Interviewer: The target is YneN, a putative thiol:disulfide interchange protein from Algoriphagus machipongonensis: MLKDKLEDMEGNAFKLSDSEDQKLVVHFWATWCKPCIEELPALEKAELTLEQNNFRVLLVSEETTEEINDFLEKKKIDLESFRYKEALTNLKIYALPTTFVFNEKGEKTFSKTGRINWGSEEEIQEILNLPK

The starting design is a 67-residue minibinder: GHYLEEIDVYIKNKKDLEEFMEQQGLTEKNSVELTDDGKSLITRLLKKYEDAKDDNDKYYINVYILQ

Predicted structure:
């Protein structure tokens, strides 16, 4: 469901095979969302630890690919980004930021509305220890 | 659990705020029980939305999550 509605910054569909056997941290945000923007640098730093533990971090916004890319380039954030092609409310996401985590089987094992302290070892360990 | 947590979120519009509150499990009963002044949390959040000065203020709210 989620993967069928994602496109990368070049407009190409997200391939299901590209995420096989990986855990996913899917972080929903918008360029107008102040708490979202404030946590992006810390998330970028945490991505290194997450990637080493077989997580792939995906930034997801319902905005146009041009708006997303222009904003992230200006802020110098280097995180893999996608556009969700429908309204985020179709995913029952009513507040931003929101984070989902999916295990290697594609099952959602975590959902949090609001900021995550990506600089906190305790909060990172909570994600790393989610059920397989 | 019954822990309240203040979170820092943006919500796009009033309909999404209402959907968010329902998603969080807010009811008339627990909404009053969760405040220390006897006022409904639902009413307070809707009032905060209505009192916002511009679109940016309307989309920035602190909310409480039932756990």
């Amino acid at each position: 469901m989620l993967k069928d509605k994602l496109e990368d910054m070049e407009g190409n569909a997200f391939k299901l095979s590209d995420s096989e056997d990986q855990k996913l941290v899917v972080h929903f945000w918008a360029t107008w969302c102040k708490p979202c923007i404030e946590e992006l640098p810390a998330l970028e730093k945490a991505e290194l630890t997450l990637e080493q533990n077989n997580f792939r971090v995906l930034l997801v916004s319902e905005e146009t690919t041009e708006e997303i890319n222009d904003f992230l380039e200006k802020k110098k954030i280097d995180l893999e980004s996608f556009r969700y092609k429908e309204a985020l409310t179709n995913l029952k996401i009513y507040a931003l930021p929101t984070t989902f985590v999916f295990n290697e089987k594609g099952e959602k094992t975590f959902s949090k509305t609001g900021r995550i302290n990506w600089g906190s070892e305790e909060e990172i360990q909570e994600i790393l220890n989610l059920p397989k | 659990g019954h822990y309240l947590e203040e979170i820092d979120v943006y919500i796009k519009n009033k309909k999404d705020l209402e959907e968010f509150m329902e998603q969080q499990g807010l009811t008339e009963k627990n909404s009053v029980e969760l405040t220390d002044d006897g006022k409904s949390l639902i009413t307070r959040l809707l009032k905060k939305y209505e009192d916002a000065k511009d679109d940016n203020d309307k989309y920035y709210i602190n909310v409480y999550i039932l756990q």

How does it sit?

Designer: Its first strand lies against a target loop, with a backbone hydrogen bond from binder Y10 to target L96. The Y10 ring rests on target W32, C33, K34 and P35, while binder V9 and I11 meet target A95. From the binder's first helix, D16, E19 and Q23 gather around target Y94, and F20 touches target A95 and T113. Salt bridges join binder D8 to target R115 and binder K12 to target E62. All structures and outcomes here are predictions, with no measurements behind them.

Interviewer: How does the binder variant D16I/E19L stack up against the start?

Designer: Behind it in predicted binding, so the start remains the current lead. Both acidic side chains lie against target Y94 beforehand. Hydrophobic replacements might seem to suit that ring, but the variant has no reliable placement, so contacts cannot explain the loss.

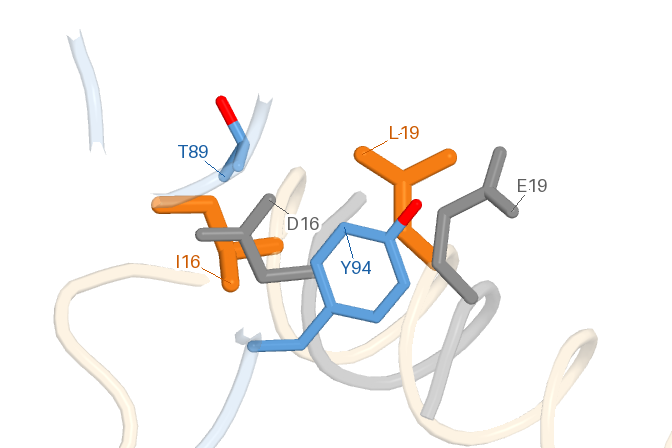
D16I/E19L near target T89 and Y94, with old side chains in gray, new ones in orange and target residues in blue. Each close-up shows one of several predicted models, with close polar atoms joined by dashes; the discussion ignores those that don't recur across predictions.

Interviewer: What happens to predicted affinity with I11L/F20Y?

Designer: It falls. Binder I11 and F20 both touch target A95 in the lead. One mutation moves a branch point and the other adds a hydroxyl, either of which could disturb a close nonpolar fit, but the new arrangement is too uncertain to tell.

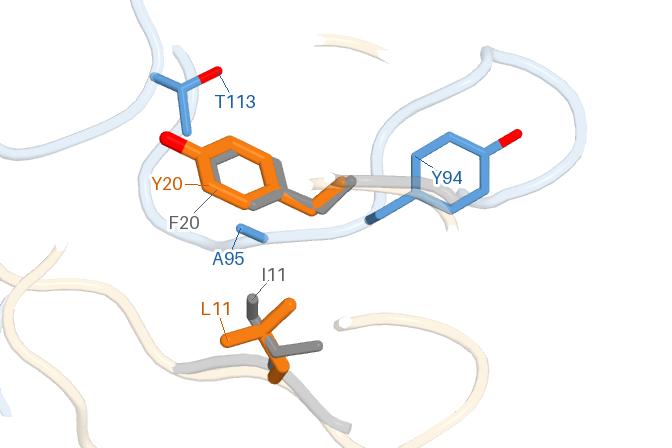
I11L/F20Y beside target Y94, A95 and T113.

Interviewer: Is the binder improved by E19L/T43V?

Designer: It appears so, with a large predicted gain, and this becomes the current lead. Binder L19 keeps the contact with target Y94, plausibly offering the ring a better surface than glutamate does. Position 43, in the third strand, has no lasting target contact before or after, though valine may support the strand. Binder L66 now reaches target W32, while the binder's I7, D8 and V9 lose their links to target T113, R115 and L96, respectively. Neither mutation earns sole credit, especially as E19L also appears in the losing first step.

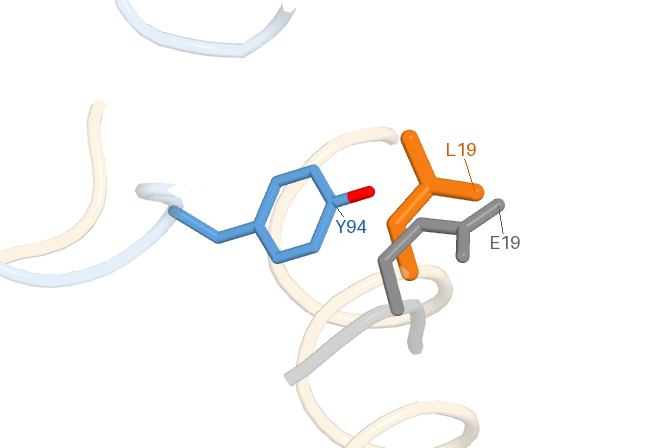
E19L next to target Y94.

Interviewer: Is it true that Y10W/I11M would leave binding unaffected?

Designer: Yes, predicted binding is essentially unchanged, and the lead stays. Binder W10 keeps tyrosine's contacts from target W32 through P35 and the backbone bond to L96. Binder M11 touches target Y94 as well as A95. The site seems to accept another aromatic and another hydrophobic chain without rewarding them.

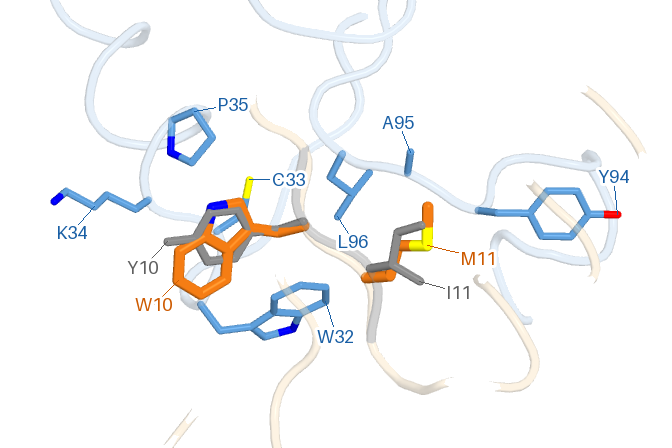
Y10W/I11M with target W32 through P35 and Y94 through L96.

Interviewer: Is binding worse or better with K12R/F20Y?

Designer: Far worse, as modelled. Binder R12 preserves lysine's contact with target W32 and its salt bridge to E62. Binder Y20, however, retains only target A95, whereas F20 in this lead also reaches Y94 and T113. That casts suspicion on the hydroxyl without clearing the arginine.

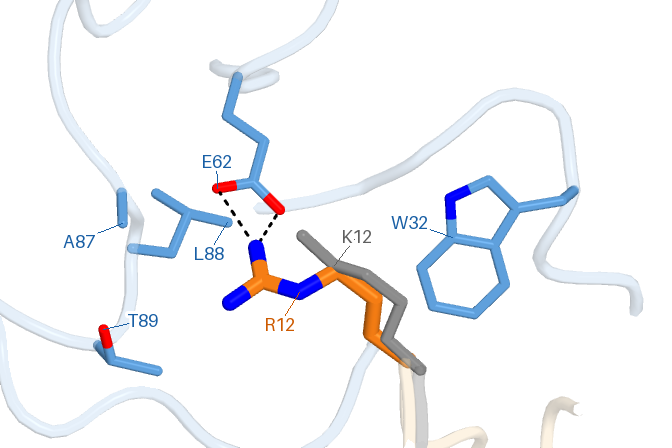
K12R among target W32, E62 and T89.

Interviewer: How does I11E/K12Y compare with the current lead?

Designer: It is predicted to fall far behind. No dependable bound structure emerges, so I can only infer why. Glutamate puts a charge where isoleucine covers the methyl group of target A95, and tyrosine removes the positive partner of target E62.

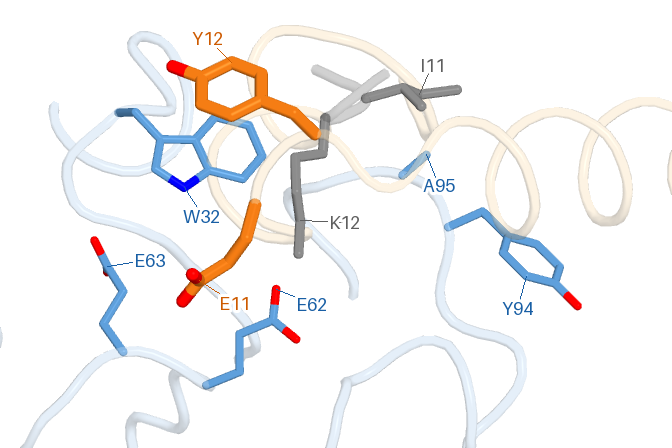
I11E/K12Y laid onto the earlier design's pose, near target W32, E62, Y94 and A95.

Interviewer: Describe the change in predicted affinity from D8M/Q23N.

Designer: It drops. Binder M8 settles against target P35, which aspartate only grazes. Binder N23 still touches target Y94 but loses glutamine's hydrogen bond to the backbone of target K92, perhaps because it is one carbon shorter. Binder F20 also leaves target T113.

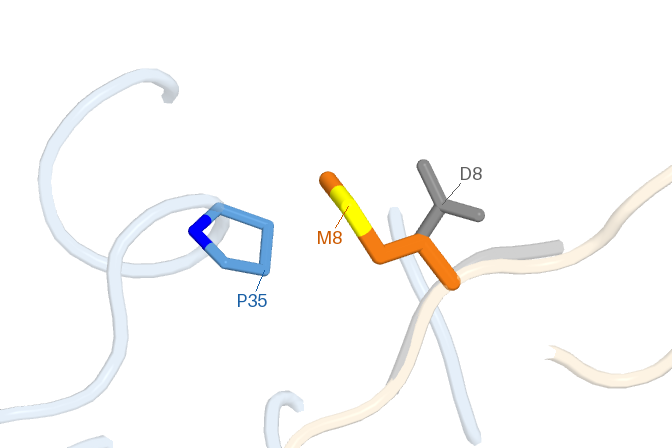
D8M beside target P35.

Interviewer: Does V9I/D16A improve the binder?

Designer: Apparently not; computed binding worsens. Binder I9 meets target A95 just as valine does. Binder D16 only brushes target T89 and Y94 in this lead, and alanine brushes just Y94. Such small differences don't explain the decline.

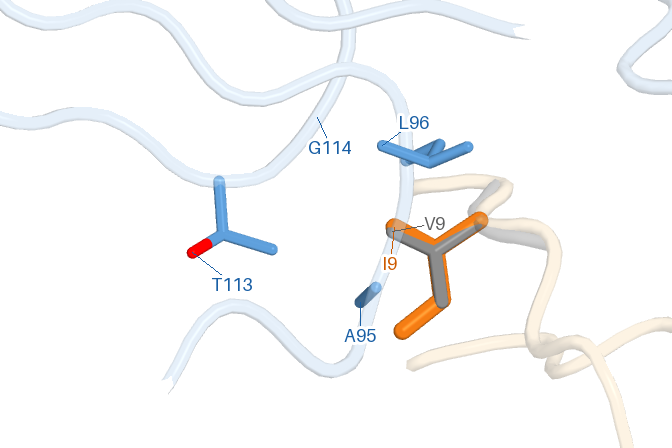
V9I with target A95, L96, T113 and G114.

Interviewer: Would L19M/F20Y leave binding as it is?

Designer: No, it is expected to drop sharply. Binder M19 stays on target Y94, but Y20 loses that ring while keeping target A95 and T113. Binder L66 also leaves target W32. New hydrogen bonds from binder I7 and D8 to target R115, and an I7 contact with target P35, evidently don't compensate. F20Y has now lost with different partners, which suggests phenylalanine fits better.

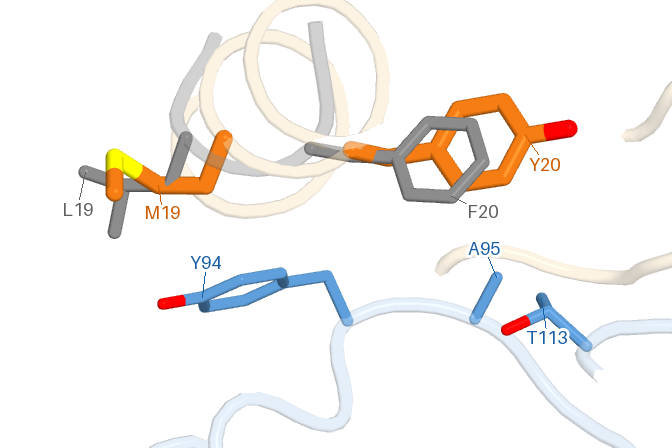
L19M/F20Y near target Y94, A95 and T113.

Interviewer: Is binding better or worse with V9I/Y10I?

Designer: Worse, by prediction. Binder I9 adds target T113 to its A95 contact. Binder I10 keeps the backbone bond and target W32, C33 and P35, but misses K34. A short, branched side chain probably covers this patch less well than a broad ring.

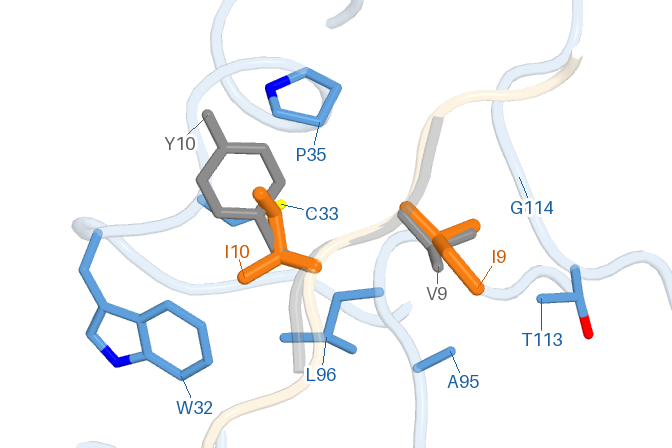
V9I/Y10I with target W32, C33, P35, A95, L96 and T113.

Interviewer: Where does V9I/D16P stand against the current lead?

Designer: Far behind in modelled binding. Binder I9 remains on target A95, and P16 makes fuller contact with target Y94 than aspartate does, but the salt bridge from binder K12 to target E62 disappears. Proline restricts the helix backbone and may shift the nearby loop carrying K12.

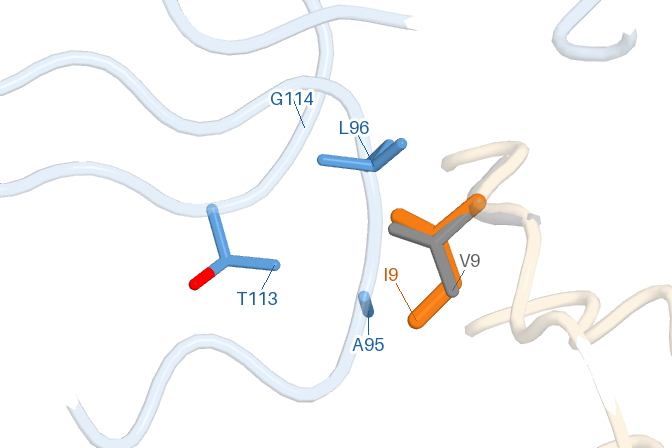
V9I alongside target A95, L96, T113 and G114.

Interviewer: How does predicted affinity respond to Y10Q/I11F?

Designer: It falls steeply. Binder Q10 keeps the bond to target L96 and adds hydrogen bonds to the backbone of W32 and K34, while binder F11 reaches target Y94 as well as A95. Binder D8 even regains its salt bridge with target R115. These contacts don't account for the loss. Possibly the new bonds cannot repay the cost of stripping water from polar groups, or phenylalanine fits awkwardly.

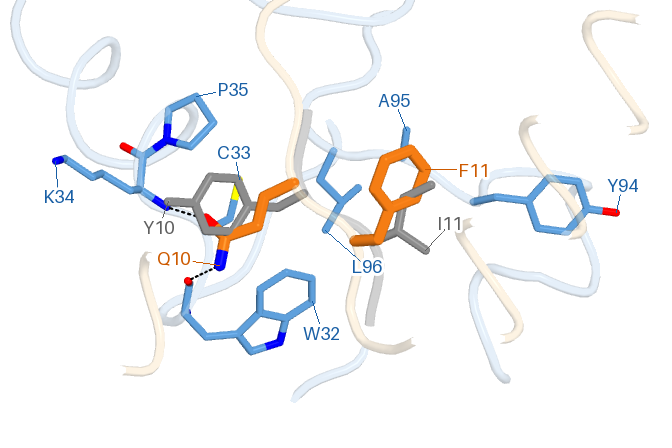
Y10Q/I11F among target W32 through P35 and Y94 through L96.

Interviewer: Is V9L/Q23M an improvement?

Designer: It appears not; predicted binding weakens. Binder L9 adds target T113, though binder F20 loses it, and binder I11 gains target Y94. Methionine at 23 stays against Y94 but cannot donate a hydrogen bond to target K92. Both glutamine replacements lose that bond in losing variants, so it may matter.

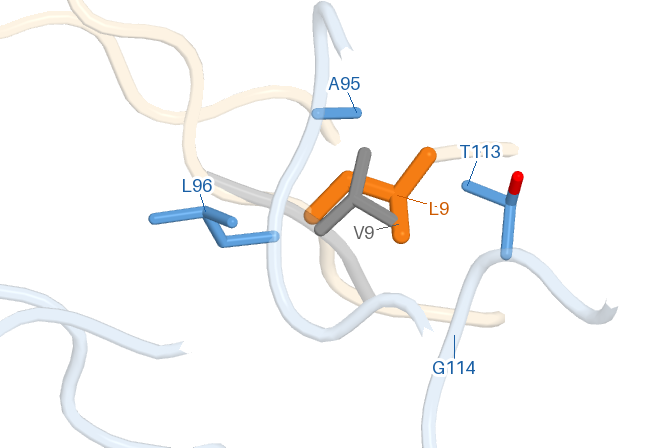
V9L near target A95, L96, T113 and G114.

Interviewer: Is it true that D16I/S40F would make no difference?

Designer: No, predicted binding rises, and this becomes the current lead. Binder I16 rests against target T89 and Y94, which aspartate hardly reaches, plausibly giving them a better nonpolar partner. Binder F40 skims target W32, where serine has no steady contact, and binder F20 lets go of target T113. The two mutations aren't separated, and D16I also belongs to the losing first step, so any benefit may depend on the surrounding sequence.

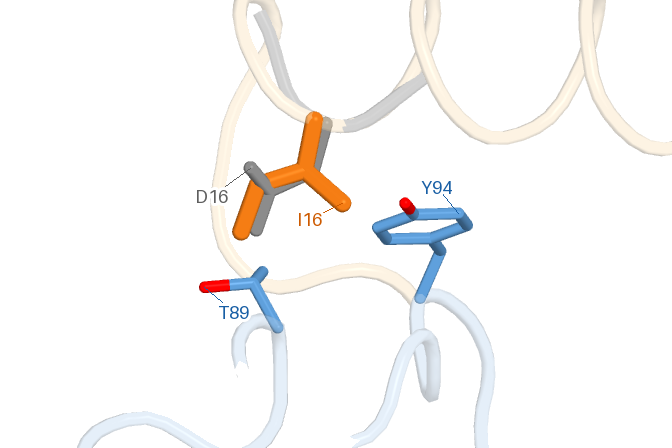
D16I beside target T89 and Y94.

Interviewer: Does I11L/K12Y make binding worse or better?

Designer: Worse, as computed. Binder L11 keeps isoleucine's contacts with target Y94 and A95. Binder Y12 touches target W32 and E62 but cannot form lysine's salt bridge. The missing charge pair is a plausible cost, even with binder F40 now settled against target W32.

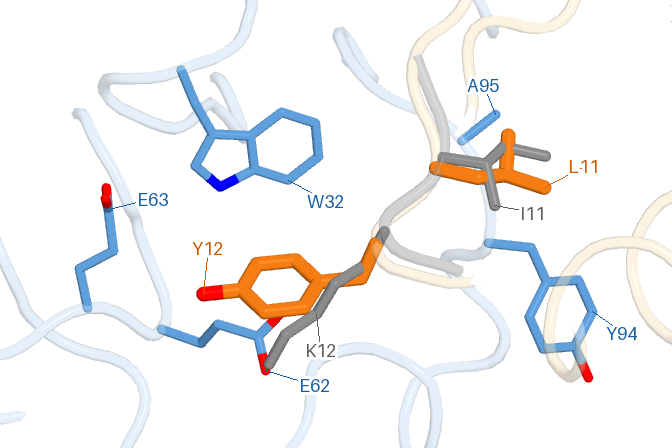
I11L/K12Y with target W32, E62, Y94 and A95.

Interviewer: How does Y10K/L66Y stack up against the current lead?

Designer: Far behind in the predictions, with no trustworthy placement on the target. In the lead, binder Y10 and L66 both lean on target W32. Swapping the ring for a flexible, charged chain while enlarging the leucine may spoil that shared surface.

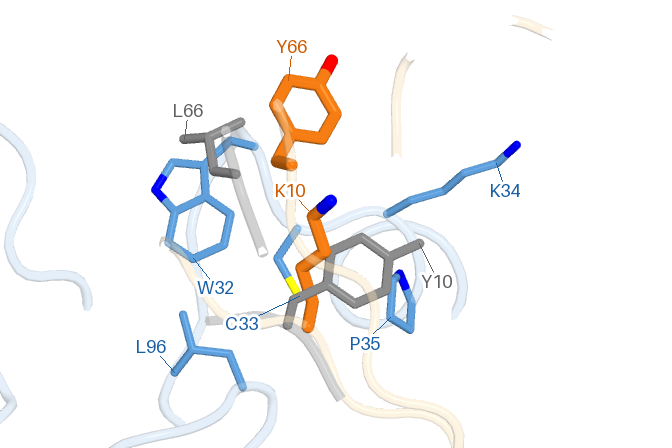
Y10K/L66Y near target W32, C33, K34, P35 and L96.

Interviewer: What does V9I/L66W do to predicted affinity?

Designer: It falls a long way. Binder I9 adds target T113 to A95, and binder W66 touches target W32 as leucine does. The contacts offer no clear cause, though tryptophan's bulk may be hard to accommodate.

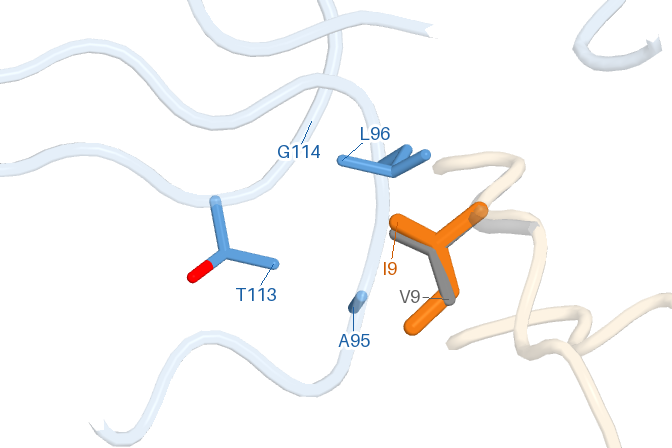
V9I next to target A95, L96, T113 and G114.

Interviewer: Is the binder improved by Y10M/I11N?

Designer: It appears not; predicted binding is much worse, and the bound arrangement is uncertain. Methionine removes the ring lying over target W32 through P35, and asparagine puts a polar group where isoleucine meets target Y94 and A95. Either could undermine the strand's fit.

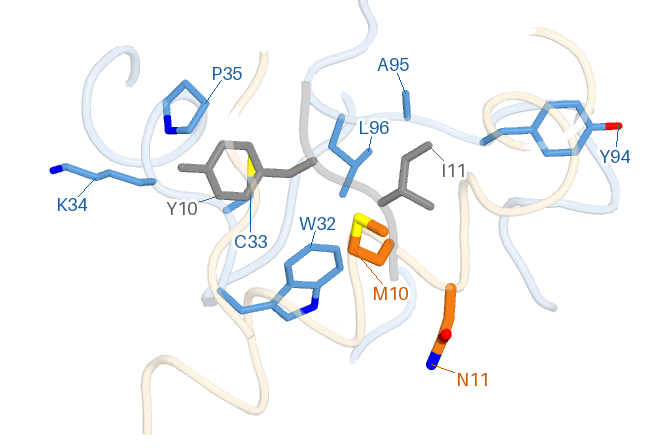
Y10M/I11N laid onto the earlier design's pose, with target W32 through P35 and Y94 through L96.

Interviewer: Which design comes out best overall?

Designer: The one carrying D16I/E19L/S40F/T43V, predicted to bind far better than the start through a confidently modelled interface: GHYLEEIDVYIKNKKILELFMEQQGLTEKNSVELTDDGKFLIVRLLKKYEDAKDDNDKYYINVYILQ

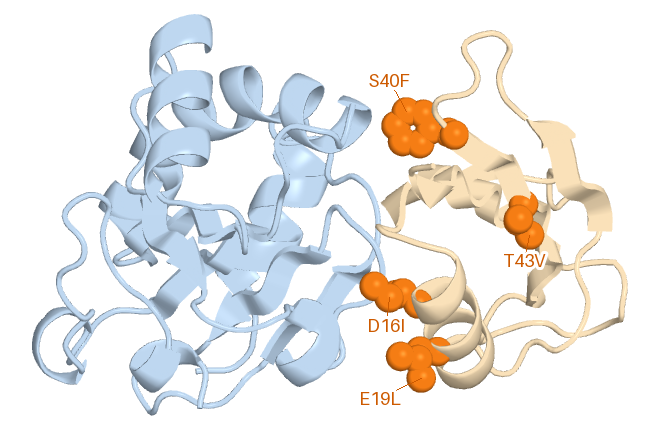
The whole final complex, with the target in pale blue, the binder in pale orange and side chains that differ from the start as orange spheres.

Interviewer: So what does this target want from a binder?

Designer: The predictions favor a strand bonded to the backbone of target L96, with an aromatic residue at binder position 10, tyrosine or possibly tryptophan, covering target W32 through P35. Around target A95, they favor valine at 9, isoleucine or perhaps methionine at 11, and phenylalanine at 20. Binder K12 supplies the positive charge for target E62 and joins binder L66 against target W32.

Around target Y94, the preferred binder helix offers hydrophobic I16 and L19, plus Q23 to reach the backbone of target K92. Binder V43 and F40 accompany the gains with little or no direct contact.

Since the mutations come in pairs, these preferences are inferences. Still, the predictions argue against losing the ring at 10, putting polar residues at 11, removing the charge at 12, or replacing Q23. They also discourage proline at 16, tyrosine at 20 and larger side chains at 9 or 66, even where a variant picks up extra contacts.